Biochemist: The target is a KaiB family circadian clock protein from Longimicrobium sp., or possibly one domain of it.

Target sequence: MHPHAPASPPDARPEVHLRLFVAGNAPNSLAALRSLRTLQEELEAGPVRVCVEVVDVAVDPAPALRDGVVVTPTLLRAEAPGVRVLGNLSDAAAVRNALKL

Starting 80-residue minibinder: EEEEEEDLGFDFRPFDEESVENITPEEARSAFEDTMRMLRRMPPSMARRRRRAERYFRRNFRRLRRFVRRRRRRRRRRRR

Here is the predicted structure of the unmutated complex.
């Protein structure tokens, strides 16, 4: 009966790597950052370890072009960039569903 | 030469239905406009990268908008 055990050193939970593409301090990007923070907290209580990287296309757009990002904000799984969700991420259930979480 | 064929080779790919079900054409446009506005703030030293990115995002937004509008319209018509 060990589903509740604290993460063992090292943490053995599967990793999920998320990448959020934003554009500076634009309103939709700030909203997405707030939503992502809440989502990350919810996911960290569960069966996976979540690693998040934020990429600002106004600083360097090249990663967005490599990952095929068409609007910002976009949140995607770094290991499977086709698994993604667009927009400000305000509907947490929809975001989890789109990212297969 | 027809326009600087700096085509990146990335076509917008359809997202699965769940991904686009939660964004409206209006929301997609708002997000796109934010992106373009912030790209225009890139420093002059990055002008070539900025222009490449602007062409990229603009081209793919047109495809996204058409896809989202068509899928949303078809779903509403199926209920009528």
């Amino acid at each position: 009966m060990h589903p509740h055990a604290p993460a063992s050193p090292p943490d053995a939970r599967p990793e999920v790597h998320l990448r959020l593409f934003v554009a500076g301090n634009a309103p939709n990007s700030l909203a997405a950052l707030r939503s992502l923070r809440t989502l990350q907290e919810e996911l960290e209580a569960g069966p996976v370890r979540v690693c998040v990287e934020v990429v600002d296309v106004a600083v360097d757009p090249a990663p967005a072009l490599r990952d095929g990002v068409v609007v910002t904000p976009t949140l995607l799984r770094a290991e499977a960039p086709g698994v993604r969700v667009l927009g400000n991420l305000s509907d947490a259930a929809a975001v989890r569903n789109a990212l297969k979480l | 030469e027809e326009e600087e064929e700096e085509d990146l080779g990335f076509d917008f790919r359809p997202f699965d239905e769940e991904s686009v079900e939660n964004i409206t054409p209006e929301e997609a446009r708002s997000a796109f406009e934010d992106t373009m506005r912030m790209l225009r703030r890139m420093p002059p030293s990055m002008a070539r990268r900025r222009r490449r990115a602007e062409r990229y995002f603009r081209r793919n937004f047109r495809r996204l908008r058409r896809f989202v509008r068509r899928r949303r319209r078809r779903r509403r018509r199926r209920r009528r």

Where is the site?

Structural biologist: It includes the target's loop and helix start from A23 to N28, and a largely nonpolar stretch from V57 to P73. Every structure and outcome here is inferred from computer prediction, not measured.

Biochemist: Binder F32, in the first helix, has no steady target contact. With F32D, is the binder predicted to become less sticky?

Structural biologist: Yes, less sticky. D32 makes no steady contact either, and binder M38 loses target A26, though contacts form elsewhere. Replacing an aromatic ring with a charge may unsettle the binder's own packing.

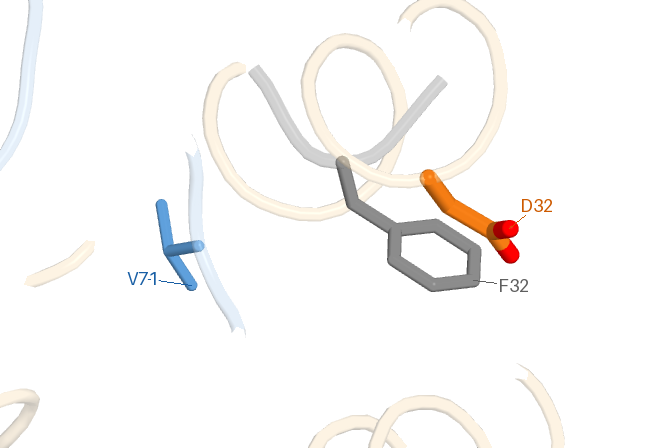
F32D near target V71, with the old side chain gray, the new one orange and target residues blue. Each close-up shows one of several predicted models, with close polar atoms joined by dashes; the text goes by what most predictions agree on, which may be fewer bonds.

Biochemist: Binder M46, in a loop, grazes target V59. Does M46V lose predicted affinity?

Structural biologist: No, it is preserved. V46 has no steady contact, and binder R49 picks up target P61. The methionine's glancing touch probably contributes little.

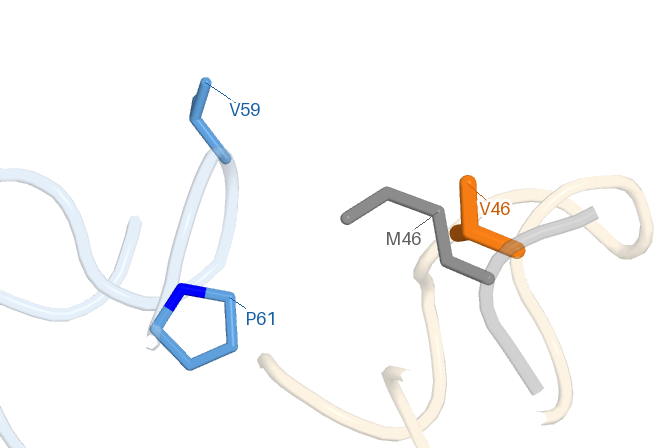
M46V with target V59 and P61.

Biochemist: Binder R52, in the second helix, rests on target L65. True or false: R52W changes modelled binding very little.

Structural biologist: True. W52 loses L65, while binder R49 and L64 gain target P61 and V71. The old contact is either minor or compensated.

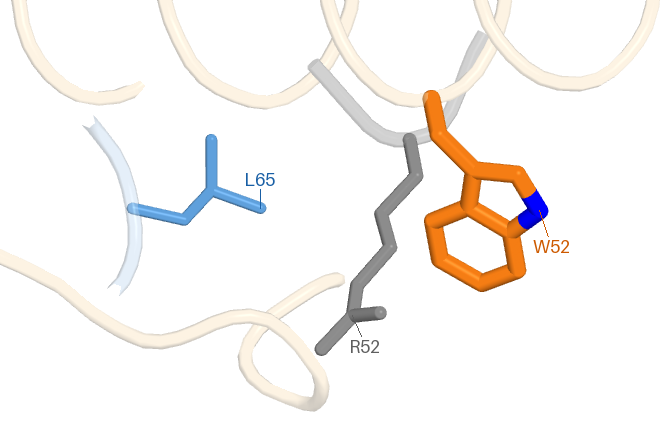
R52W with target L65.

Biochemist: Binder S19, in the loop before the first helix, brushes target R84. Is the S19D candidate expected to be less sticky?

Structural biologist: No, equally sticky, so the starting design stays. D19 lies against target L86, and binder R49 forms a salt bridge with target D60, without net benefit.

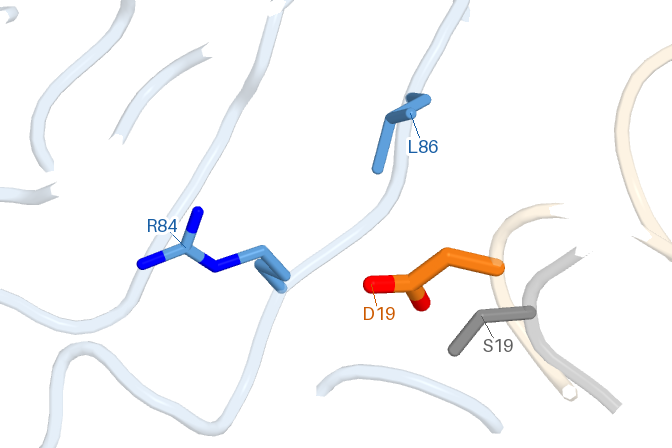
S19D with target R84 and L86, the old binder overlaid on the new pose.

Biochemist: In the second helix, binder N60 packs against target V70, and L64 skims target V70 and V71. Does N60D with L64V lose predicted affinity?

Structural biologist: Yes, a great deal, and the binder can't be placed reliably. A charge beside those valines could be costly, as could a shorter, branched residue in the helix, but the mutations can't be separated.

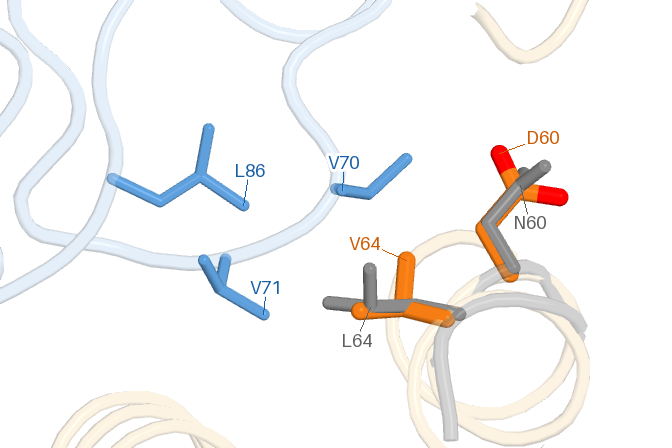
N60D and L64V with target V70, V71 and L86.

Biochemist: Binder M42, just past the first helix, sits on target A58. True or false: M42W hardly changes computed binding.

Structural biologist: False; it deteriorates sharply. W42 hydrogen bonds to the backbone of A58 and reaches target P61, but binder A53 loses P61, and M38 loses target G24 and A26. The bulky ring seems to displace its neighbours.

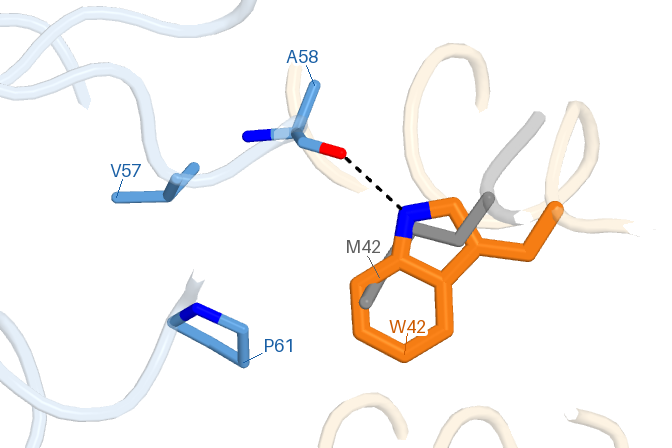
M42W with target V57, A58 and P61.

Biochemist: Binder D34, in the first helix, touches target A26 and N28, hydrogen bonding to N28's side chain and backbone. Does D34Q make the binder less sticky in the model?

Structural biologist: No, equally sticky. Q34 keeps the packing and the backbone bond, so the charge and the side-chain bond look dispensable.

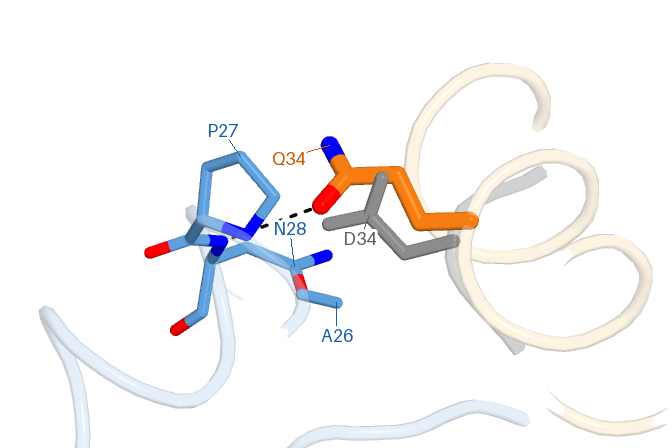
D34Q with target A26, P27 and N28.

Biochemist: Binder A31, in the first helix, lightly touches target N28, V71 and T72, and binder N60 rests on target V70. Does A31N with N60G lose predicted affinity?

Structural biologist: No, it gains affinity, and this becomes the best design so far. N31 packs against all three residues and hydrogen bonds to N28. G60 only grazes V70, which binder Y56 now contacts. Asparagine may fill a partly polar gap while glycine makes room, but neither earns the credit alone.

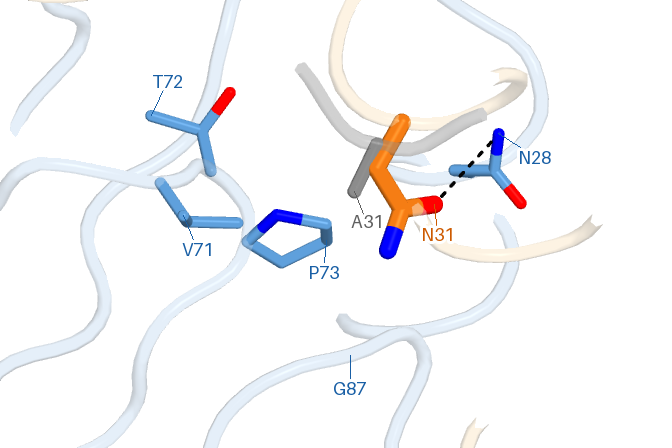
A31N with target N28, V71 and T72.

Biochemist: In that design's second helix, F57 lies on target V57 and V70, and L64 brushes target V71 and L86. True or false: F57D with L64F changes modelled binding very little.

Structural biologist: False; it deteriorates greatly, with no dependable placement of the binder. Burying a carboxylate against valines is a plausible cause, though the larger ring at 64 could also interfere.

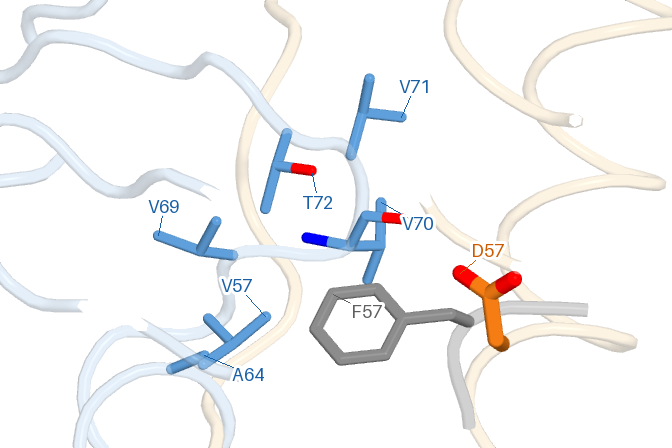
F57D with target V57 and V70, the variant overlaid on the earlier design's pose.

Biochemist: Binder R13, in the opening loop, has no lasting target contact. With R13P, is the binder predicted to become less sticky?

Structural biologist: No, it becomes stickier, so R13P joins A31N and N60G in the best design so far. P13 settles on target G68, and binder F12 gains target V70. Proline restricts the backbone, which may hold this loop against the target.

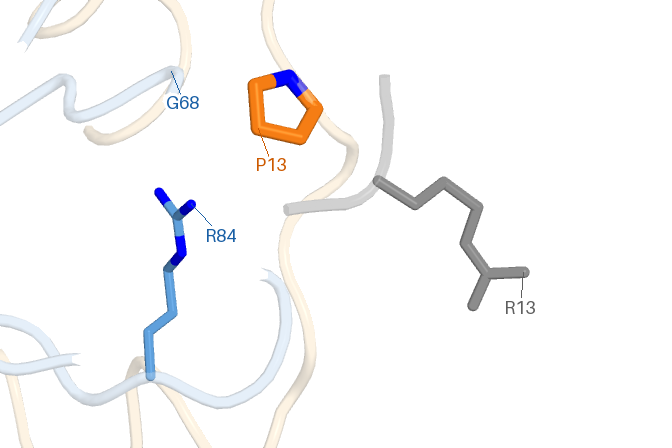
R13P with target G68 and R84, the old binder overlaid on the new pose.

Biochemist: Binder S19 now packs against target R84 and makes a backbone hydrogen bond with target L86. S30, in the first helix, hydrogen bonds to target N28. Does S19D with S30N lose computed affinity?

Structural biologist: Yes, affinity is lost. Neither new residue holds a steady contact, and binder D34 lets go of N28. Two contact areas suffer, and this candidate can't apportion the cost.

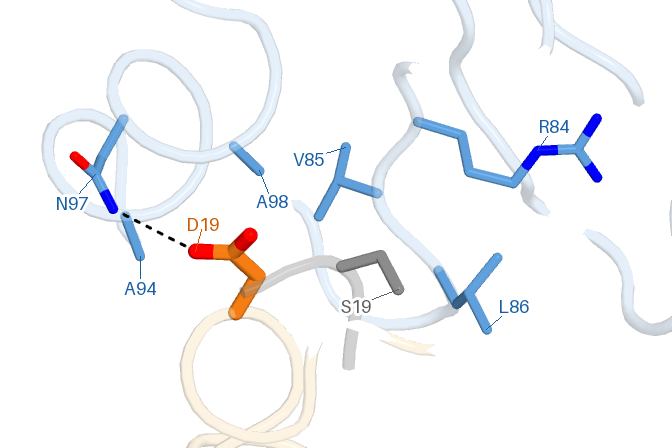
S19D with target R84, V85 and L86.

Biochemist: Binder D34 still holds target A26 and N28. Y56, in the second helix, packs on target L65 and V69 and hydrogen bonds to V69's backbone. True or false: D34W with Y56L barely changes predicted binding.

Structural biologist: True, so neither is kept. W34 lies on target A26 and P27, and L56 on target L65 and V70, both without the old hydrogen bonds. Binder E21 gains contacts from target L86 to N88, which, with the nonpolar packing, may offset these and other losses.

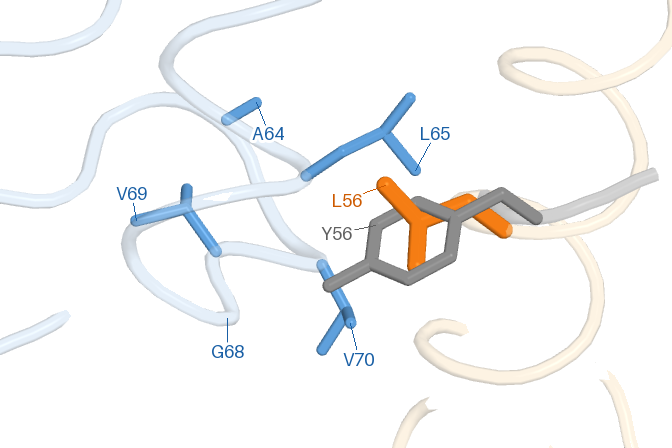
Y56L with target L65, V69 and V70.

Biochemist: Binder S19 lies along target R84 and L86, and M46 skims target V59. Is S19D with M46Q expected to be less sticky?

Structural biologist: Yes, much less. Yet both positions keep their contacts, and only the hydrogen bond from binder N22 to target D91 disappears. The contacts don't explain so large a drop.

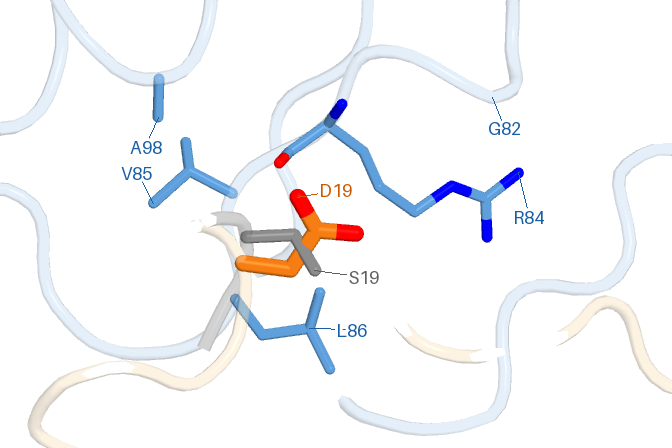
S19D with target R84, L86 and A98.

Biochemist: What about S19D alone in the best design so far, where serine meets target R84 and L86? Does it lose predicted affinity?

Structural biologist: Yes, affinity is lost. D19 stays on R84 but drops the backbone bond to L86. The mutation was harmless in the starting design, so serine may matter only once the loop lies along this strand. That bond can't be the whole reason, since it survives in the poorer candidate with M46Q.

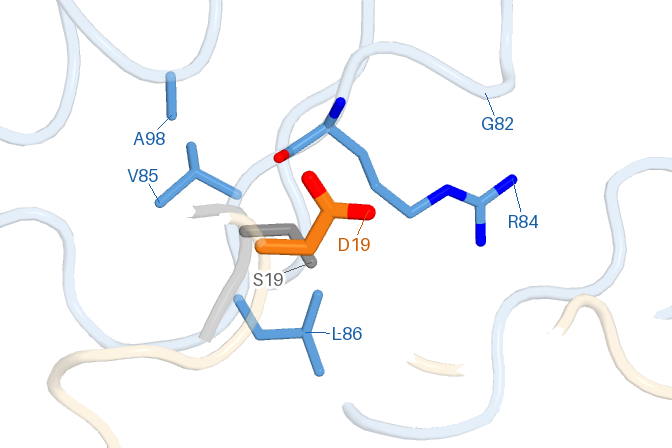
S19D with target R84, V85 and L86.

Biochemist: Binder S30 hydrogen bonds to target N28, and A53, in the second helix, touches target P61. True or false: S30L with A53V changes modelled binding very little.

Structural biologist: False; it deteriorates. V53 keeps P61, but L30 has no steady contact, and binder V20, N22 and N31 lose target L86, D91 and V71, respectively. Leucine lacks serine's hydrogen-bonding hydroxyl, and valine may crowd P61; either could be responsible.

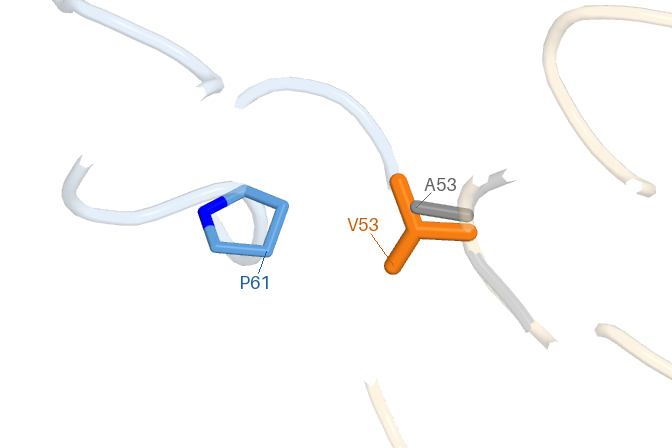
A53V with target P61.

Biochemist: In the first helix, binder R37 grazes target A26 and P27, and M38 covers target A23, G24 and A26. With R37A and M38E, is the binder predicted to become less sticky?

Structural biologist: No, equally sticky. A37 has no steady contact, while E38 keeps A23 and G24, perhaps through its nonpolar stem. Binder E21 again gains target L86 to N88, possibly balancing losses at binder V20, N22 and N31.

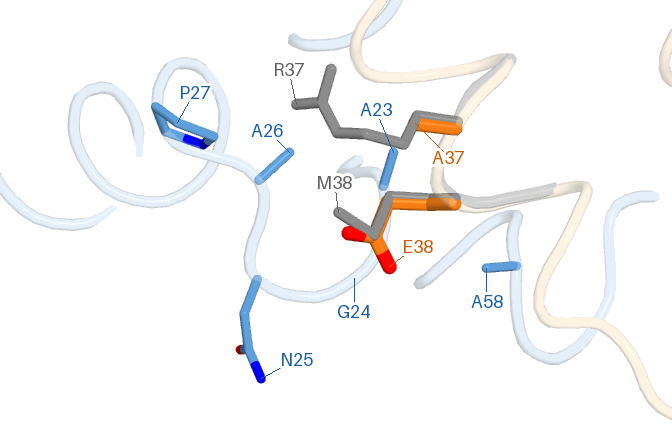
R37A and M38E with target A23, G24, A26 and P27.

Biochemist: Which design comes out best overall?

Structural biologist: The one carrying R13P, A31N and N60G, which has a confidently modelled interface and is predicted to bind better than the start.

Final sequence: EEEEEEDLGFDFPPFDEESVENITPEEARSNFEDTMRMLRRMPPSMARRRRRAERYFRRGFRRLRRFVRRRRRRRRRRRR

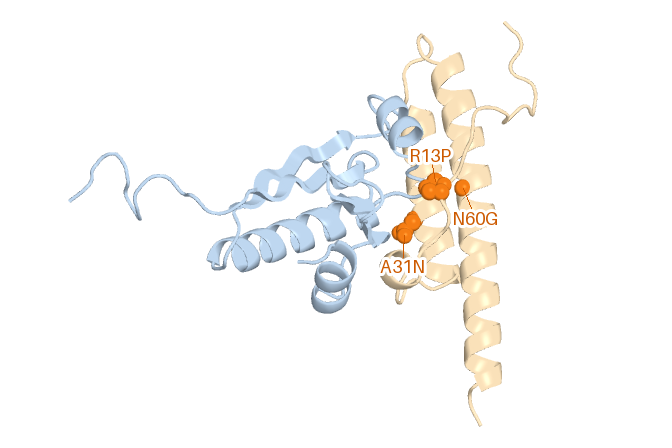
The final complex, with the target pale blue, the binder pale orange and the side chains that differ from the start as orange spheres.

Biochemist: So what does this target want from a binder?

Structural biologist: The predictions favor nonpolar cover for target V57, L65, V69, V70, V71 and L86, supplied by binder F12, F15, L39, Y56, F57 and L64. They favor small polar partners for target N28, at binder S30 and N31, though N31 helps only as tested alongside G60. In the opening loop, they favor proline at 13 against target G68, and serine at 19 beside the target's R84 to L86 strand.

Binder positions 34 and 52 look tolerant, as do 37, 38 and 56 in the pairs tried. The predictions argue against tryptophan at 42, and aspartate at 32 or, in the improved design, at 19. Aspartate at 57 or 60, facing the target's valines, also looks risky, though each came with a mutation at 64.